# Tuning a minibinder against an isochorismatase family protein

The target is a protein of the isochorismatase family, possibly a single domain of it. Its binding site combines a β-strand with the loops and helices around it.

Target sequence: MREKNIDTVVITGYMTQMCCDTTARQAMHPGFSVEFISDATGTLQISNEAGTVTAEELHRAILVTQAMRFSKVLTTEQWIKDLV

Starting binder, 93 residues: HHHHRILLLTVPSSSGGRNRLIVIHLYETPEGLPDQIRVLREIIRRLISVARYPGIRDPERRTRVPAARDRAEDVRLLRLQIILLVRLIRRHQ

The two are predicted to dock like this:
């Protein structure tokens, strides 16, 4: 059940592909609008058995996926302009 | 000493605009990302100040957390709703 007066969830923080991505998808499912702030989220280089991705590559891949279906991707400056 | 923290802040609209809940995900870990987290905190601080956040004047212990304001009470009321929504955030553990 959505709390009164909240219809939009704004995603910031760390890491882009983990908590940020999960929260955005989980907020989108029950019907919140989601704003994913591209310069207020971030990640790091990840290496594991599947390979290596730089922080920039991973961040960009997640932003592209977010914009595809889950959220509006905005910079901080764009977000501020939208508040007015 | 490895903590995932979530800060929730509400930015109200005075007349019919969208009311936003800002979700801020932070990791505090010794081997983690202190420099990157510090940079993200500064960006988030700017976001909060635009939402009419009261100024932080004392960085020591009276410093109001830049991500927390009067809206903390609204945020607490919404926590139950959002915690169920974001339960998977803690999937790292």
């Amino acid at each position: 059940m959505r709390e009164k007066n909240i219809d939009t969830v704004v995603i910031t923080g760390y890491m882009t592909q983990m908590c940020c991505d999960t929260t955005a998808r989980q907020a989108m499912h029950p019907g919140f609008s989601v704003e994913f702030i591209s310069d207020a989220t971030g990640t790091l280089q990840i290496s594991n058995e599947a390979g290596t991705v730089t922080a920039e590559e991973l961040h960009r891949a997640i932003l592209v996926t977010q914009a595809m279906r889950f959220s509006k991707v905005l910079t901080t400056e764009q977000w501020i302009k939208d508040l007015v | 000493h490895h903590h995932h923290r979530i800060l929730l802040l509400t930015v109200p609209s005075s007349s019919g605009g969208r009311n936003r809940l800002i979700v801020i995900h932070l990791y505090e870990t010794p081997e983690g990302l202190p420099d990157q987290i510090r940079v993200l905190r500064e960006i988030i601080r700017r976001l909060i100040s635009v939402a009419r956040y009261p100024g932080i004047r004392d960085p020591e212990r009276r410093t109001r957390v830049p991500a927390a304001r009067d809206r903390a009470e609204d945020v607490r009321l919404l926590r139950l709703q959002i915690i169920l929504l974001v339960r998977l955030i803690r999937r790292h553990q």

Every structure and outcome here comes from computation, and none has been measured.

The starting binder lays its second strand alongside the target's, with backbone hydrogen bonds running from binder N19 to H25 and from target D7 to Y14. Its first helix lies across target Y14, A40, W79 and I80. Each round mutates the template, meaning the best design so far, and is compared with it. Mutations and unlabelled residues belong to the binder.

## 1. I44K/R91K

The I44K/R91K variant's predicted affinity is roughly maintained. I44 only grazes target T12, and K44 finds no stable partner. Position 91, in the third helix, has none with either side chain. The binder shifts and picks up contacts elsewhere, but the starting design remains the template.

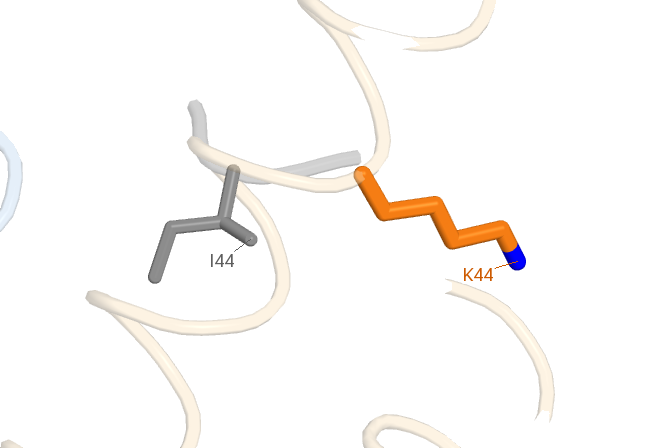
I44K, with no target residue near enough to draw; close-ups show old side chains in gray, new ones in orange and target residues in blue. The close-ups each come from a single predicted structure, whose polar contacts are dashed; some don't hold up in repeat predictions, and the text doesn't count them.

## 2. L40S/L85H

Per the model, L40S/L85H probably leaves recognition of the target intact. In the first helix, L40 rests against target Y14 and A40, whereas the small serine just brushes A40. In the third, position 85 trades target F32 for C19 and T22 as the binder shifts. New contacts may offset lost ones. Neither mutation is kept.

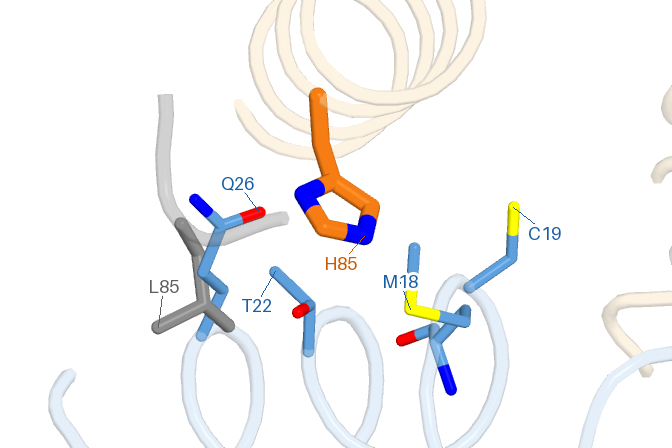
L85H beside target M18, C19, T22 and Q26.

## 3. E42Q/R46I/S49A

The E42Q/R46I/S49A variant may well bind far more tightly than the template, by prediction. All three positions lie in the first helix, and the binder settles into a new pose. R46 gives up a salt bridge to target E77, and I46 nestles against target I37, T76 and W79. Previously without steady partners, Q42 now meets target D39 and A40 and hydrogen-bonds to T76, while A49 touches target I80.

A plausible reading is that this largely nonpolar patch suits uncharged side chains, though no single mutation can be credited. All three enter the template.

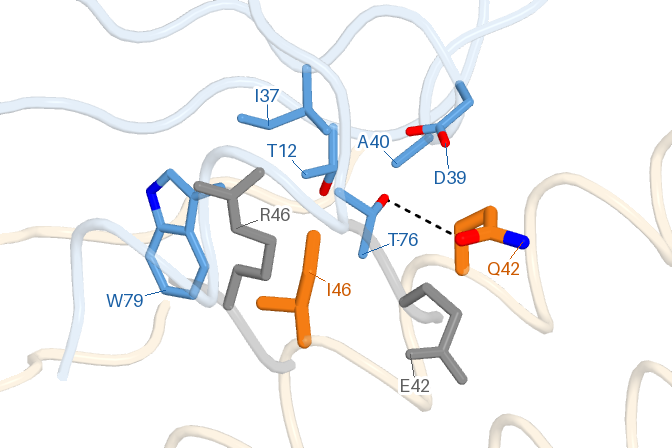
R46I and E42Q with target T12, I37, D39, A40, T76 and W79.

## 4. V23A/D74E

The sequence containing V23A/D74E is predicted to bind much more tightly. Position 23, in the pairing strand, keeps its backbone hydrogen bonds to target V10 and T12 but loses the valine's contact with target T23. Position 74, in the third helix, has no lasting contact before or after. Elsewhere, R18 gains a salt bridge to target D7.

A smaller side chain might let the strands sit more comfortably, but the contacts do not explain so large a gain. Both mutations are carried forward.

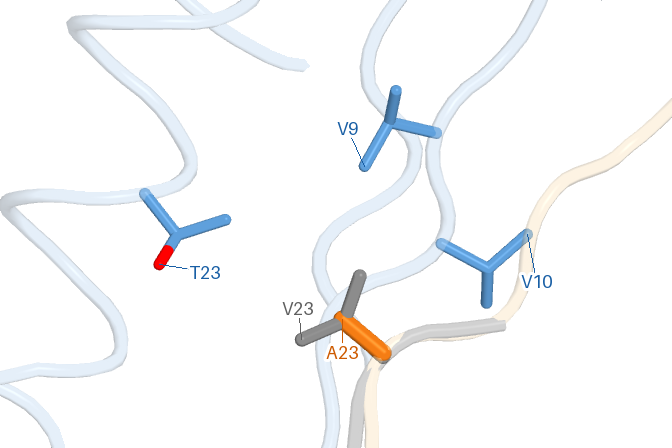
V23A with target V9, V10 and T23.

## 5. R18E/L26F

For R18E/L26F, the computed verdict is no appreciable effect. In the loop before the pairing strand, R18 forms a salt bridge with target D7 and hydrogen bonds with target T8 and S33. Glutamate loses these and lies against target N5, I6 and D7. F26, in the strand, adds only a glancing touch on target Y14. The arginine's polar contacts appear dispensable, and the template is unchanged.

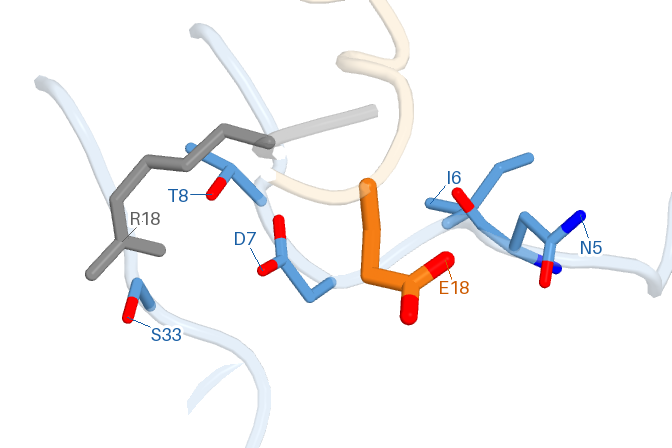
R18E with target N5, I6, D7, T8 and S33.

## 6. G17F/L40R

The G17F/L40R variant's predicted affinity decreases. G17 skims target D7, while F17 leans on target N5. The loop forms new backbone bonds to that asparagine, and R18 loses its hydrogen bonds to target T8 and S33. R40 gives up leucine's faint contact with target Y14. Losing a flexible glycine or adding a charge to the helix could be responsible. Both are dropped.

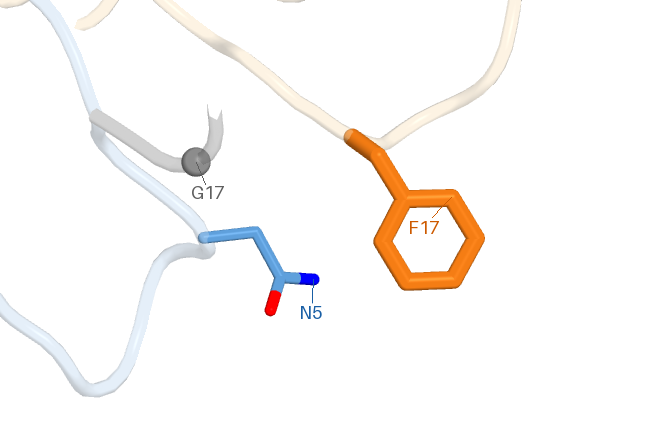
G17F beside target N5.

## 7. I24Y/I46R

Per the model, I24Y/I46R probably impairs recognition severely. The variant cannot be placed reliably on the target, so there are no new contacts to read. In the template, I24 lightly touches target T12, and I46 fills the patch formed by target I37, T76 and W79. Returning a charge to that patch is a likely cost, although the bulky tyrosine in the strand may also interfere. The template stands.

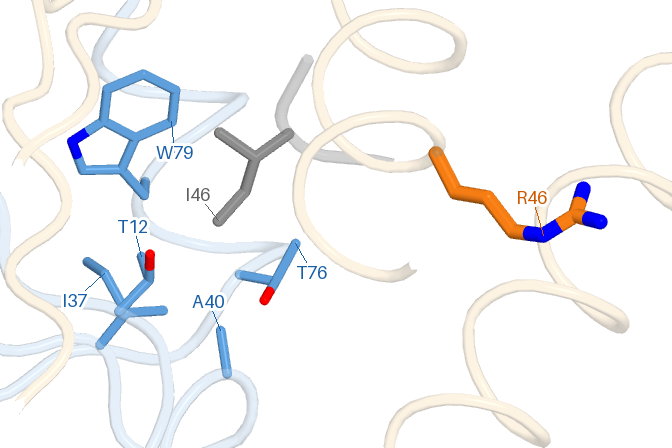
I46R laid onto the template's pose, with target T12, I37, A40, T76 and W79.

## 8. I24L/L26V/I46P

The I24L/L26V/I46P variant is expected to bind far less tightly than the template. In the strand, L24 sits more firmly against target T12, and V26 grazes target Y14. P46, however, retains none of isoleucine's contacts, and in the shifted pose L33, Q36 and V39 lose interactions with target Y14. Proline lacks the backbone NH that a helix needs, making it the main suspect. None of the three is kept.

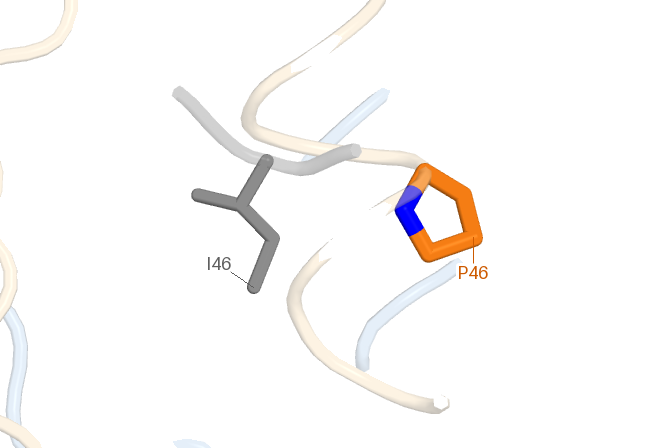
I46P, with no target residue near enough to draw.

## 9. S14K/H25Y

The sequence containing S14K/H25Y binds with about the same modelled tightness. Loop position 14 stays without a steady partner. In the strand, Y25 preserves histidine's backbone bonds to target T12 and Y14 and a hydrogen bond to target T23, though it loses touch with target C20. Either polar ring seems to serve, and the template is retained.

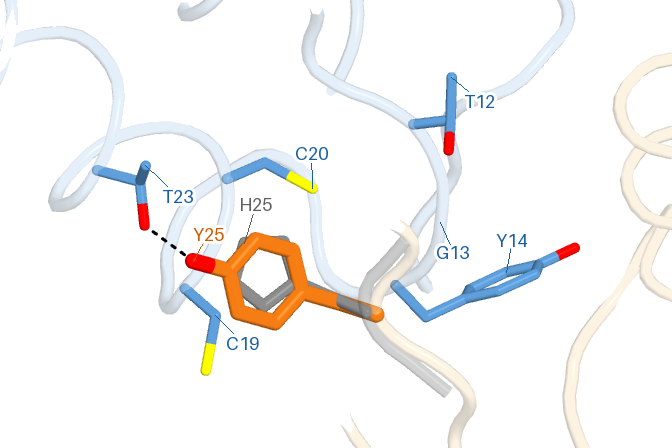
H25Y with target T12, G13, Y14, C19, C20 and T23.

## 10. R18E/Q42R

R18E/Q42R is computed to be unfavorable. R42 keeps glutamine's contacts with target D39, A40 and T76, replacing a hydrogen bond to D39 with a salt bridge. E18 loses arginine's polar contacts and puts a negative charge near target D7.

Because R18E was tolerated in round 5, suspicion falls on the large arginine at 42, or on the combination. A new salt bridge does not guarantee a better design. Both mutations are discarded.

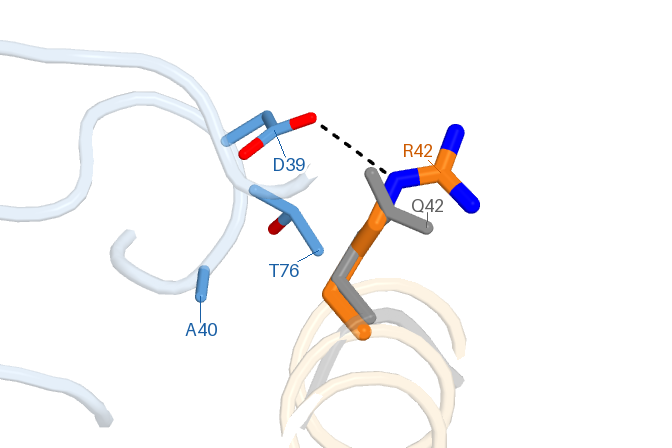
Q42R with target D39, A40 and T76.

## 11. Q42A/Y53H

The Q42A/Y53H variant's predicted affinity increases. A42 gives up glutamine's contacts with target D39 and T76, keeping only A40. Further along the first helix, Y53 lies against target V84, whereas H53 just brushes target L83. Elsewhere, D35 gains a hydrogen bond to target Y14, E31 reaches target L44, and H25 regains a bond to the backbone of target C19.

Smaller side chains may let the helix seat better, although their contributions cannot be separated. Both join the template.

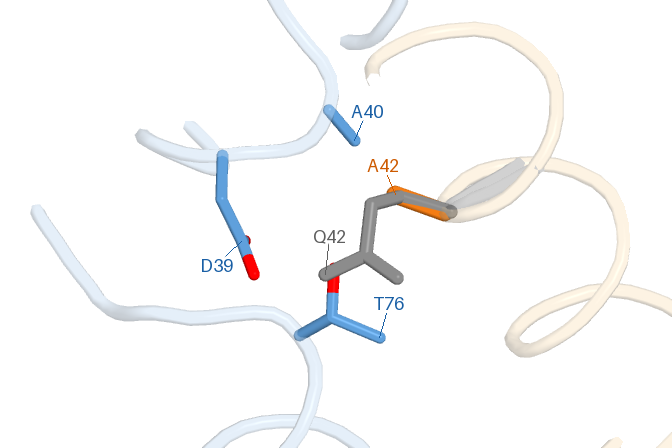
Q42A with target D39, A40 and T76.

## 12. G32R/A49Y

Per the model, G32R/A49Y probably weakens recognition. Loop residue G32 lightly touches target Y14 and L44, and arginine holds neither. Y49 keeps alanine's contact with target I80 and extends to L83, while H4 and R18 lose contacts elsewhere. The ring may be too large for the space between the helices, or the loop may need its glycine. Neither mutation is adopted.

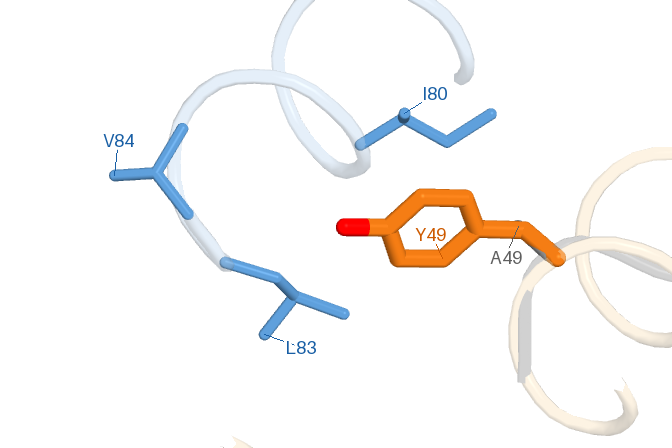
A49Y with target I80, L83 and V84.

## 13. N19D/L21R/Q36E

The N19D/L21R/Q36E variant may well bind less tightly than the template, according to the prediction. N19 normally hydrogen-bonds to target N5, D7 and T8, but D19 scarcely reaches D7. L21, which lay against target M1 and I6 and paired with T8 and V10, becomes an arginine paired with D7 and T8. A23 now pairs with target T8, so the strand has slipped by two residues. In the helix, E36 exchanges packing against target Y14 for a backbone hydrogen bond.

The new charges on the strand plausibly upset its alignment. The template stays.

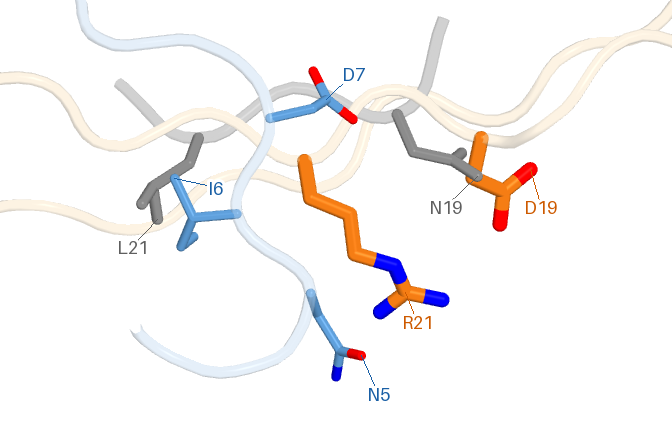
L21R and N19D with target N5, I6 and D7.

## 14. A23N/I24V

The sequence containing A23N/I24V is predicted to bind more loosely. N23 keeps the backbone bonds to target V10 and T12, and V24 grazes T12 just as isoleucine does. Further away, E31, D35 and V39 lose contacts. The local contacts offer no explanation, but this result and round 4 both fit a preference for a small residue at 23. Neither change is kept.

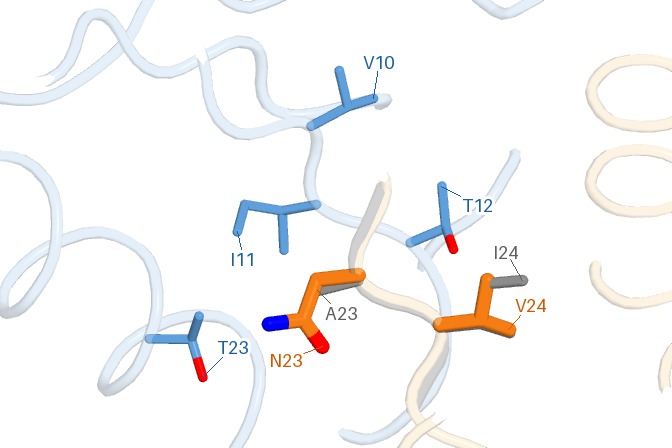
A23N and I24V with target V10, I11, T12 and T23.

## 15. Y27F/A49S

Y27F/A49S has essentially no computed effect. At the end of the strand, F27 covers target Y14 and M15 as tyrosine does, suggesting that the hydroxyl is unnecessary. S49 preserves the contact with target I80, so a small polar residue also fits there. The template is unchanged.

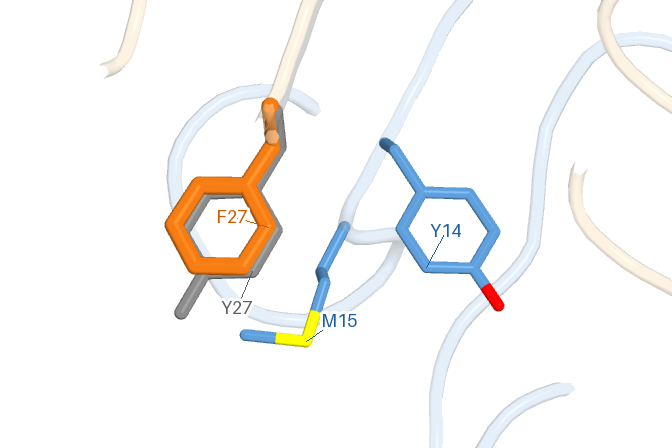
Y27F with target Y14 and M15.

## 16. Y27M/R45H

The Y27M/R45H variant's predicted affinity is about maintained. Methionine also covers target Y14 and M15, so position 27 apparently needs no ring. In the helix, H45 keeps arginine's contact with target T76, adds I80 and hydrogen-bonds to target E77, while H25 loses its bond to target C19. With no net gain, the template is retained.

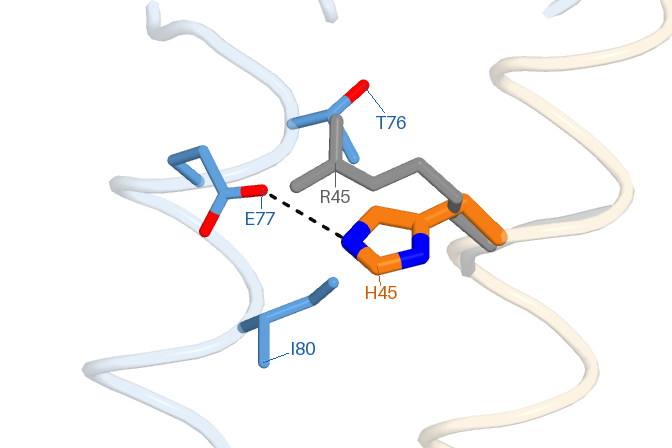
R45H with target T76, E77 and I80.

## 17. R18D/I46V

Per the model, R18D/I46V probably leaves recognition intact. D18 loses the hydrogen bonds to target T8 and S33 and sits near the like-charged target D7. V46 no longer reaches target I37 but still meets T76 and W79, so a shorter branched, nonpolar residue appears sufficient. Neither mutation is carried forward.

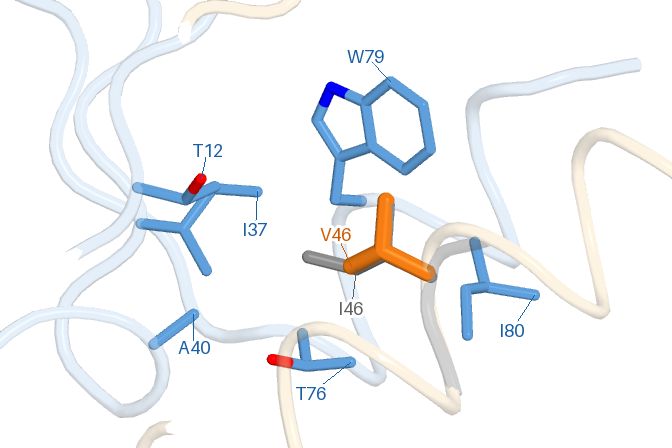
I46V with target T12, I37, A40, T76, W79 and I80.

## What this target wants

The best design is the template from round 11, carrying V23A/E42A/R46I/S49A/Y53H/D74E. It has a confidently modelled interface and is predicted to bind far better than the start.

Final binder: HHHHRILLLTVPSSSGGRNRLIAIHLYETPEGLPDQIRVLRAIIRILIAVARHPGIRDPERRTRVPAARDRAEEVRLLRLQIILLVRLIRRHQ

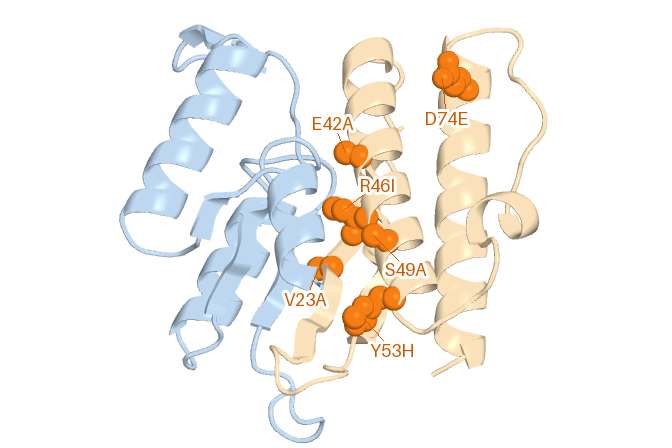
The final complex, with the target pale blue, the binder pale orange and side chains that differ from the start as orange spheres.

The predictions favor a strand paired in register with target D7 to Y14. It carries N19, R20 bridging to target E35, nonpolar L21 and I22, a small alanine at 23 and a polar ring at 25. Tyrosine, phenylalanine or methionine at 27 can cover target Y14 and M15. Position 18 tolerates either charge in some combinations.

On the first helix, they favor a branched, nonpolar residue at 46 against target T76 and W79, flanked by alanine at 42 and alanine or serine at 49. D35, Q36 and V39 meet target Y14, and V50 adds to the cover over target W79.

The less favored variants suggest avoiding arginine or proline at 46, bulk at 23, 42 or 49, charges at 19 and 21, and large replacements for glycines 17 and 32. Every variant altering I24 also fared worse. These mutations all came with others, so each warning is an inference.